Q: A tyrosine on a strand of the sulfur carrier protein lies in the site this 93-residue minibinder is modelled against.

The target: MAIEVRIPTILRTYTDGAKAVDGNGADLGELFTDLDSRHPGIAARLLDGGELRRFVNVYLNDEDVRFLDGISTALSDGDSVTILPAVAGGMK

The starting binder: SEEGKLKELAASLMNLAGDRRGYVDRVASKVESGDKSYSVQDVVDTIANGKDVIEFVEEYLKKYGPNPGLERALRDLKEAVKKAEETLAKILQ

Predicted structure:
């Protein structure tokens, strides 16, 4: 399964500067696990206690996953996932 | 309904753009006023986050066509990012 994952600028240090990477997973949670195995440390920036961090927006093919099934949202081959953290640096 | 889904998506993107505008304005204002809990890197990061959202919303508008409310939110975000870039330039002088 090939999912395109679009990486926000501030997280590209985890992807060697890549704006998009491939991932694999039947749902968003599995996708983030796969991303972390390929890009160690990235999942910690996206998840807290197994849930999306409050300040992270994730879109599946232009749909906000919070209006779908959240971290359990199912994925299909060829889907595009866009990660957009809301957190300004002042939220350290 | 399909019309209902498009309205929800547009509303979600307007909220996203508005949220990022607020963060951009707040961080730039705090650093400009000398708040030591914010750094130059915080301004750089919030500008980058704002630009990522601008790109995403512009792609939506290209795909689904004009939406006056979303276009207004996008213009406001672009203006906030421009002001933050001007603040950053002053800091780096």

How do they meet?

A: Two binder helices cover the target's Tyr59 and nearby Leu84, reaching its acidic loop at Asp62 to Asp64 and its tail from Pro85 onward. All structures and binding effects here are computed, not measured, and may be mistaken.

Q: Binder Thr46 only grazes target Ala88. Would T46I bind better or worse than the start?

A: Worse; predicted binding drops. Isoleucine rests against target Val87, but the tail may prefer threonine's smaller, polar side chain. The start remains the incumbent, the design each variant builds on until one beats it.

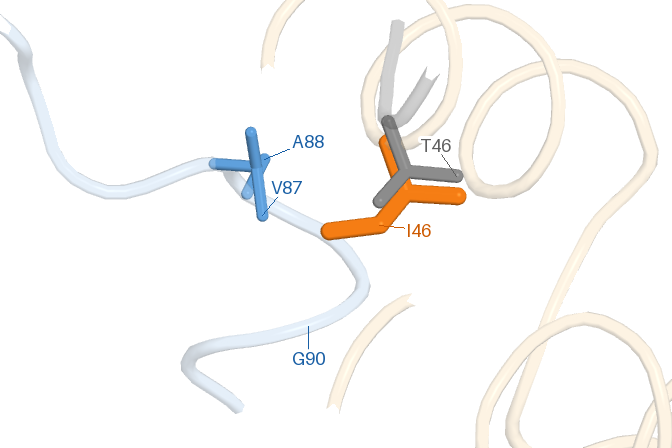
T46I near target Val87, Ala88 and Gly90, with the old side chain gray, the new orange and target residues blue. Throughout, dashed lines are the polar contacts of just the one model drawn; the text follows the consensus of the predictions, so the two can differ.

Q: Binder Asp52 hydrogen-bonds to target Thr9, and Glu59 forms a salt bridge with target Arg6. What's the outcome of D52L+E59Q?

A: A large predicted reduction. The binder shifts, with Leu52 against target Thr82, Leu84 and Pro85, and Gln59 against target Asp62. The new packing apparently cannot replace the two polar anchors.

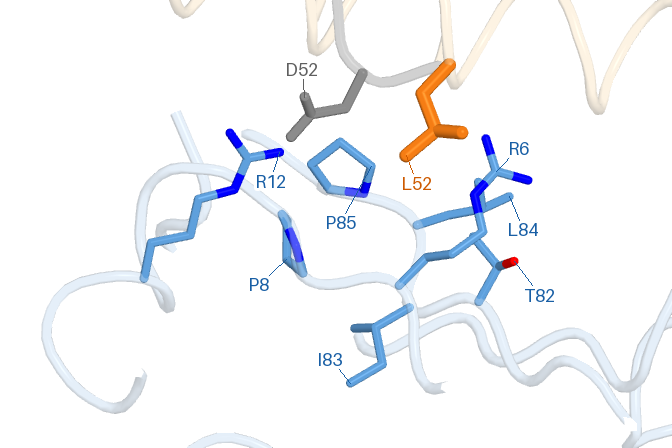
D52L with target Thr82, Leu84 and Pro85.

Q: Binder Phe56 lies against target Tyr59, Thr82 and Leu84. How does affinity change with F56Q?

A: Predicted affinity falls sharply. No reliable binding arrangement emerges, which suggests that flexible, polar glutamine cannot stand in for a ring on this largely hydrophobic patch.

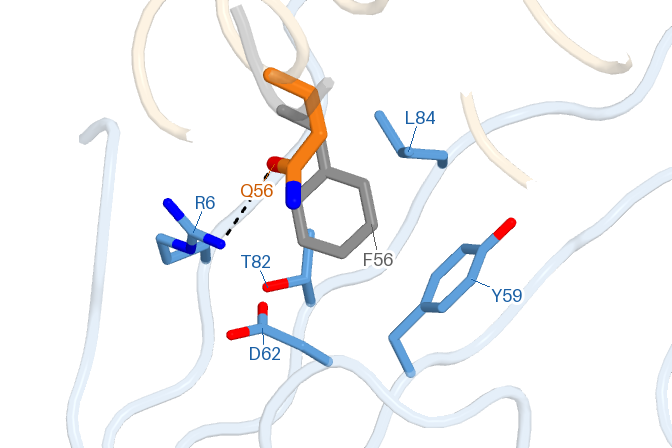
F56Q with target Tyr59, Thr82 and Leu84.

Q: Tyr38, in a binder loop, makes no lasting target contact. Is Y38S worth pursuing?

A: Not for binding, which is predicted to stay about level. Serine also stays off the target, and the contacts gained elsewhere along the target's tail bring no evident benefit.

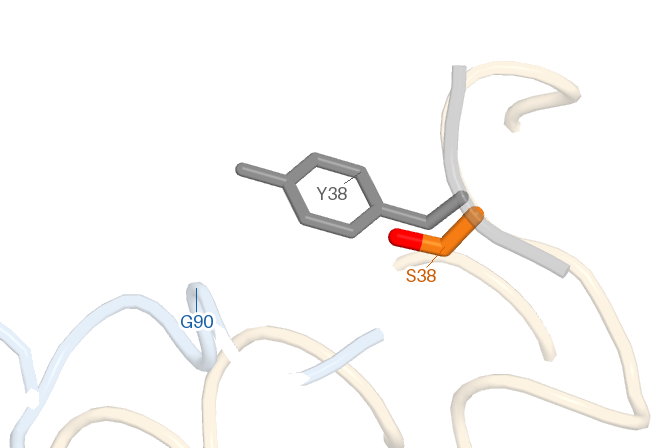
Y38S with target Gly90.

Q: Back at binder Phe56, on the target's Tyr59 patch, does F56H cost anything?

A: Yes, some predicted binding is lost. Histidine keeps target Tyr59 and Leu84 but loses Thr82, the binder shifts, and its Ser12 no longer hydrogen-bonds to target Tyr59. A smaller, more polar ring seems only a partial substitute.

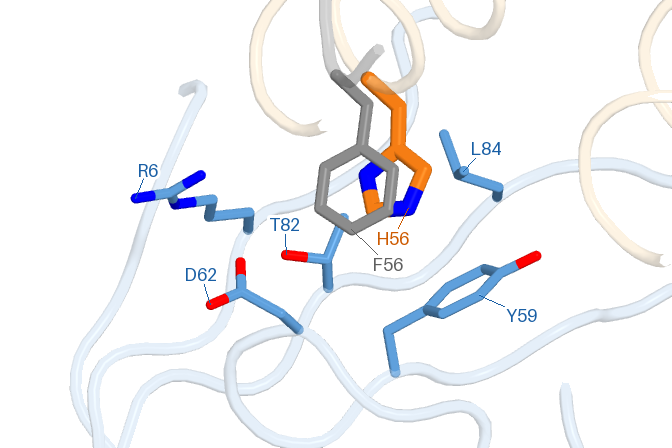
F56H with target Tyr59, Thr82 and Leu84.

Q: Binder Tyr38 has no steady partner, and Val53 just brushes target Leu84. Is Y38L+V53F better or worse than the incumbent?

A: Neither; it's predicted to be about the same. Leu38 stays uninvolved, and Phe53, despite its bulk, hardly reaches target Leu84. The binder shifts, trading some contact with target Tyr59 for contact with Val87, perhaps an even exchange.

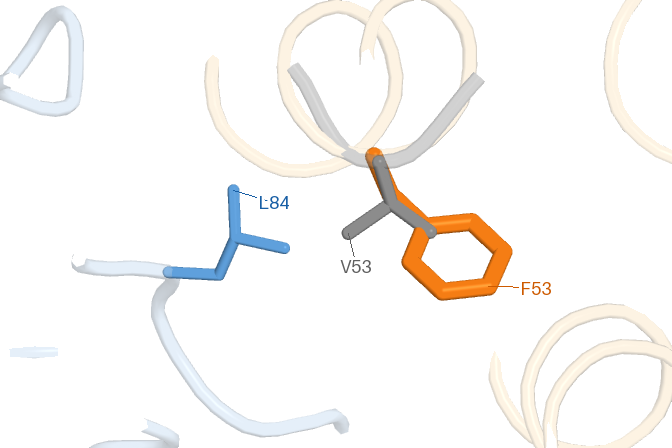
V53F with target Leu84.

Q: Binder Arg20 hydrogen-bonds to target Asn57 and the backbone of Leu84 and Pro85, and touches Ala86. What comes of R20I?

A: A predicted improvement, making this the incumbent. Ile20 keeps only the Ala86 contact, while binder Glu8, Val53 and Tyr60 settle against target Phe67, Leu84 and Asp62, respectively. Accommodating a long, charged arginine may cost more than its hydrogen bonds repay.

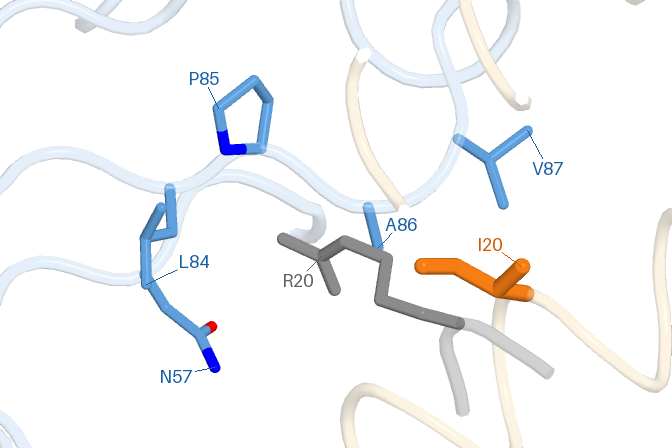
R20I with target Asn57, Leu84, Pro85 and Ala86.

Q: With binder Ile20 now on target Ala86, describe the effect of I20Q.

A: Predicted affinity holds steady, and Ile20 stays. Glutamine merely skims target Pro85 to Val87, so the earlier gain probably owes more to removing arginine than to adding a hydrophobic group.

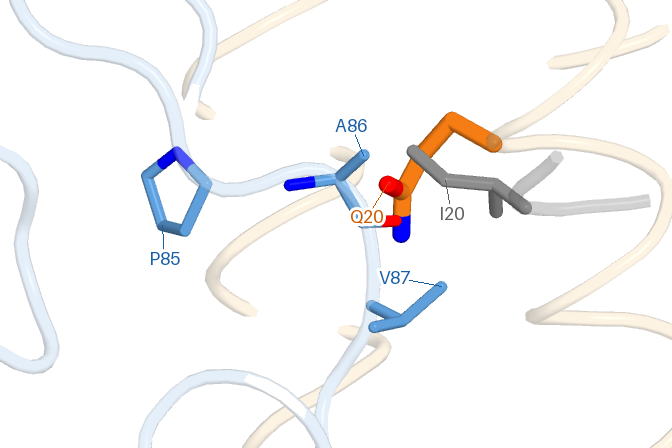
I20Q with target Pro85, Ala86 and Val87.

Q: Binder Ile20 touches target Ala86, while Glu55 scarcely reaches target Lys19. Is I20V+E55G worth pursuing?

A: No, it's expected to bind worse. Val20 retains the contact, and Gly55 has no steady one. Since position 20 tolerates glutamine, glycine loosening the second helix is a plausible cause, though neither edit is tested alone.

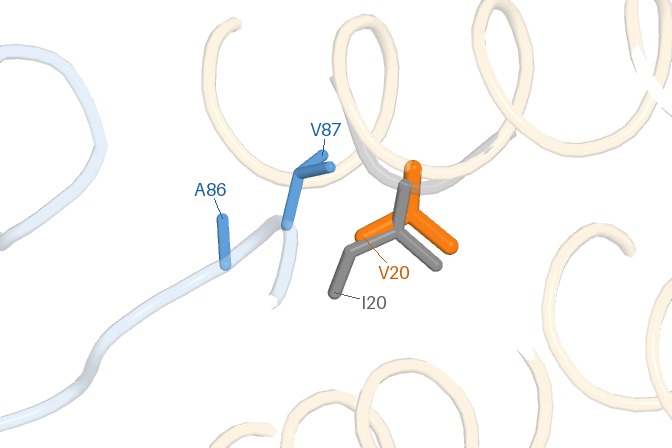
I20V with target Ala86 and Val87.

Q: Binder Asp45 meets target Ile10 and Ala88; Asn49 meets target Pro85 and Ala86, hydrogen-bonding to the latter's backbone. Is there a cost to D45E+N49A?

A: Yes, modelled binding weakens. Glu45 keeps both partners, but Ala49 retains only Pro85. Alanine's side chain cannot hydrogen-bond, which may explain the pair's decline.

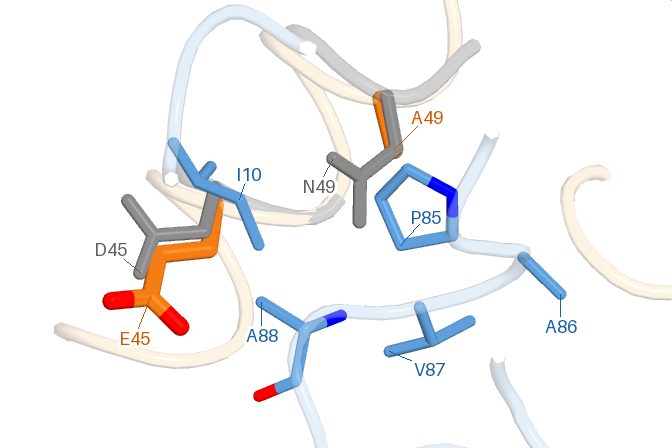
D45E+N49A with target Ile10, Pro85, Ala86 and Ala88.

Q: Binder Glu8 leans on target Phe67, and Leu13 now only grazes target Tyr59. If I order E8R+L13V, should I expect better or worse?

A: Better; predicted binding improves, and both edits join the incumbent. Arg8 keeps Phe67 and adds a salt bridge to target Glu63, while Val13 makes no lasting contact. Binder Lys5 also pairs with target Asp62. Positive charge likely suits this acidic loop, though Val13 may contribute.

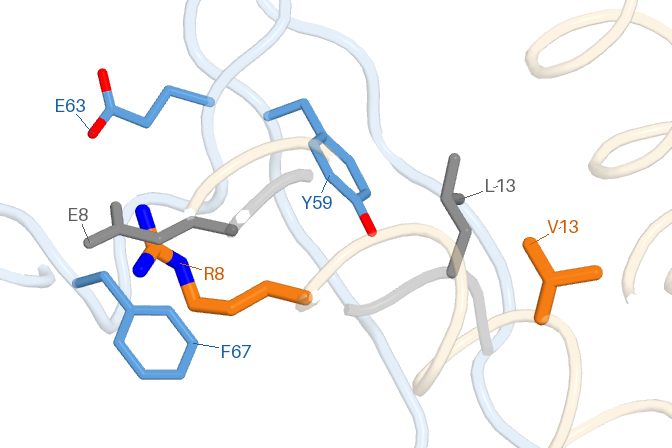
E8R+L13V with target Tyr59, Glu63 and Phe67.

Q: Binder Val53 sits against target Leu84 and Pro85, and Tyr60 against target Asp62. What's the outcome of V53A+Y60K?

A: A computed improvement, so both carry forward. The binder shifts, and Lys60 forms a salt bridge with Asp62 despite the target's positive Arg6 nearby. Ala53 only brushes Leu84. Charge pairing, extra room to settle, or both could be responsible.

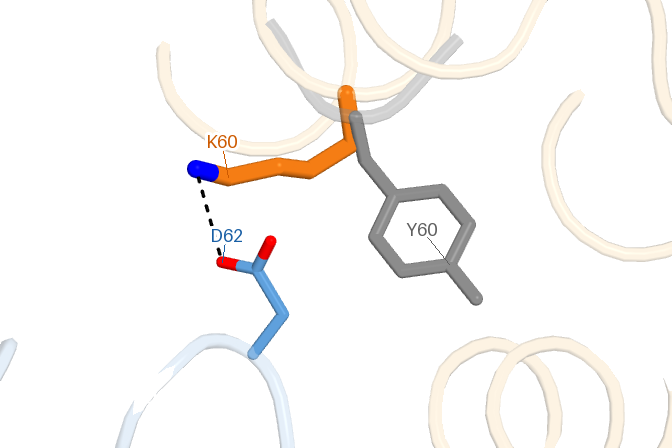
Y60K with target Asp62.

Q: Binder Thr46 now hydrogen-bonds to the backbone of target Ala88, and Ala53 skims target Leu84. How does affinity respond to T46G+A53V?

A: Predicted affinity falls. Val53 regains target Leu84 and Pro85, but Gly46 loses the hydrogen bond, and bonds to target Asn61 and Tyr59 disappear too. Either the missing hydroxyl or the restored bulk could unsettle the fit.

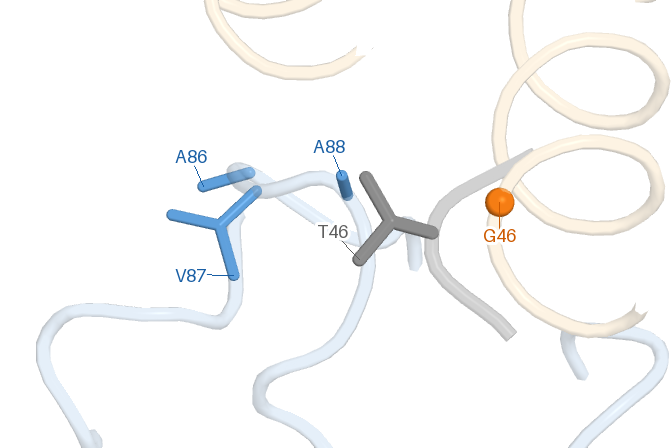
T46G with target Ala86, Val87 and Ala88.

Q: Binder Leu16 contacts target Asn57, Leu84 and Ala86, and Tyr23 contacts target Val87. Is L16M+Y23F worth taking further?

A: Not for binding; the prediction is essentially unchanged. Met16 swaps target Asn57 for Tyr59, and Phe23 keeps Val87. Similar hydrophobic bulk seems sufficient at both positions.

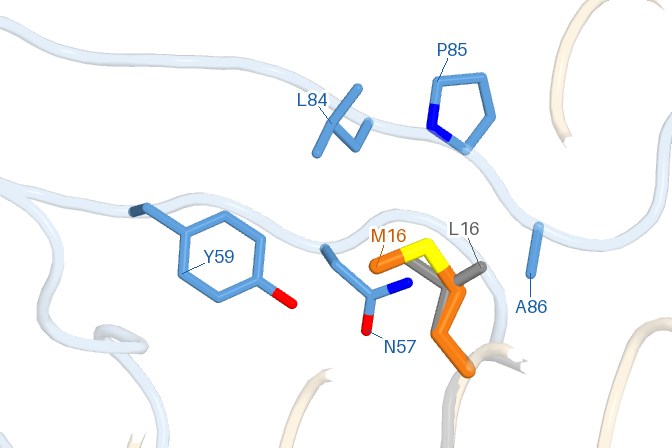
L16M with target Asn57, Tyr59, Leu84 and Ala86.

Q: Binder Asp42 lightly touches target Ala88 and Gly89, and Thr46 bonds to that alanine's backbone. Does D42N+T46Q cost us anything?

A: Yes, much predicted binding is lost. Asn42 hydrogen-bonds to the backbone of target Lys92, while Gln46 gives up Ala88 to lie on target Val87. Glutamine may be too long to reproduce threonine's bond, although the two edits' effects cannot be separated.

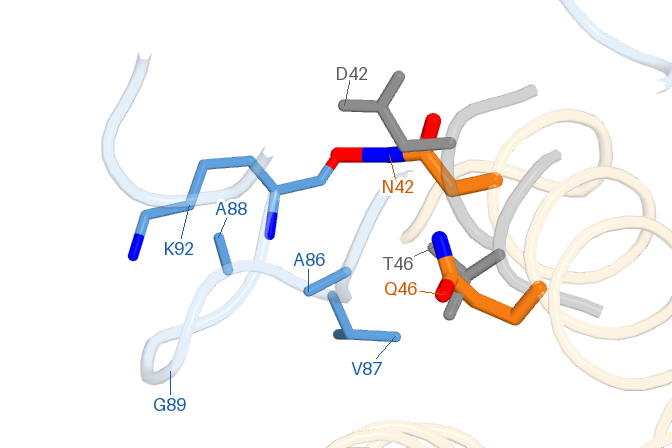
D42N+T46Q with target Val87, Ala88, Gly89 and Lys92.

Q: Binder Asp19 rests on target Phe55, and Tyr23 on target Val87. Does D19F+Y23M bind better or worse than the incumbent?

A: Far worse, by prediction. Phe19 meets Val87 instead of Phe55, Met23 finds no steady partner, and contacts with target Asn61 and Asp62 are lost elsewhere. Moving the aromatic bulk one helical turn may disturb how the first helix sits.

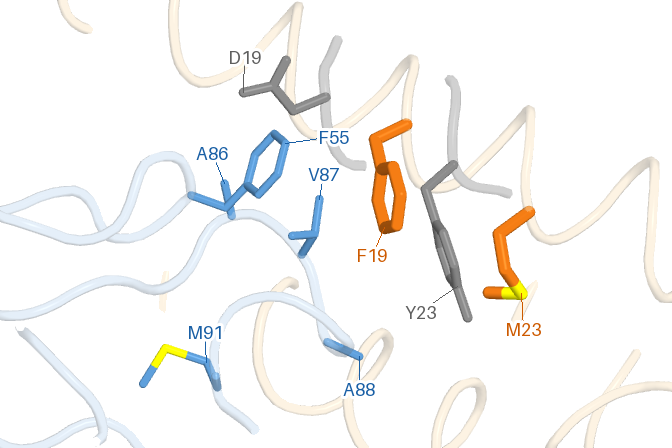
D19F+Y23M with target Phe55 and Val87.

Q: Binder Asn49 holds target Pro85 and Ala86, and Phe56 covers target Tyr59, Thr82 and Leu84. What results from N49Y+F56N?

A: A large reduction in predicted binding. Tyr49 spreads over target Ile10 and the tail but loses the backbone hydrogen bond, while Asn56 keeps only Leu84. Removing Phe56 is probably much of the reason, given its single edits, though Tyr49 may add to the loss.

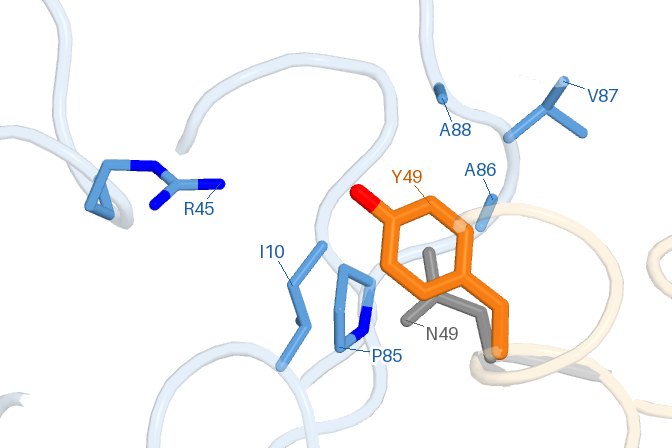
N49Y with target Ile10 and Pro85 to Ala88.

Q: Which design comes out best overall?

A: The incumbent carrying E8R+L13V+R20I+V53A+Y60K, predicted to bind far better than the start: SEEGKLKRLAASVMNLAGDIRGYVDRVASKVESGDKSYSVQDVVDTIANGKDAIEFVEEKLKKYGPNPGLERALRDLKEAVKKAEETLAKILQ

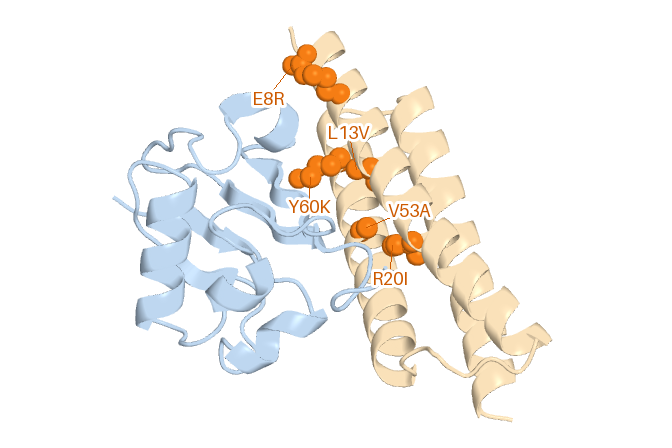
The final complex, target pale blue and binder pale orange, with side chains that differ from the start as orange spheres.

Q: What does this target want from a binder?

A: The predictions favor a hydrophobic aromatic ring at binder position 56, covering target Tyr59, Thr82 and Leu84. Around it they favor short polar side chains that reach the target's backbone: Thr46 to Ala88, Asn49 to Ala86 and Asp52 to Thr9. They also favor complementary charges, with binder Arg8 and Lys60 facing target Glu63 and Asp62, and binder Glu59 facing target Arg6. Most of these polar and charge preferences rest on paired edits, so they are less certain.

Binder position 20 does better with isoleucine or glutamine than with arginine, while 16 accepts leucine or methionine and 23 tyrosine or phenylalanine. The predictions argue against polar replacements for Phe56 and, more tentatively, against glycine in the second helix or trading its short hydrogen-bonding side chains for bulk.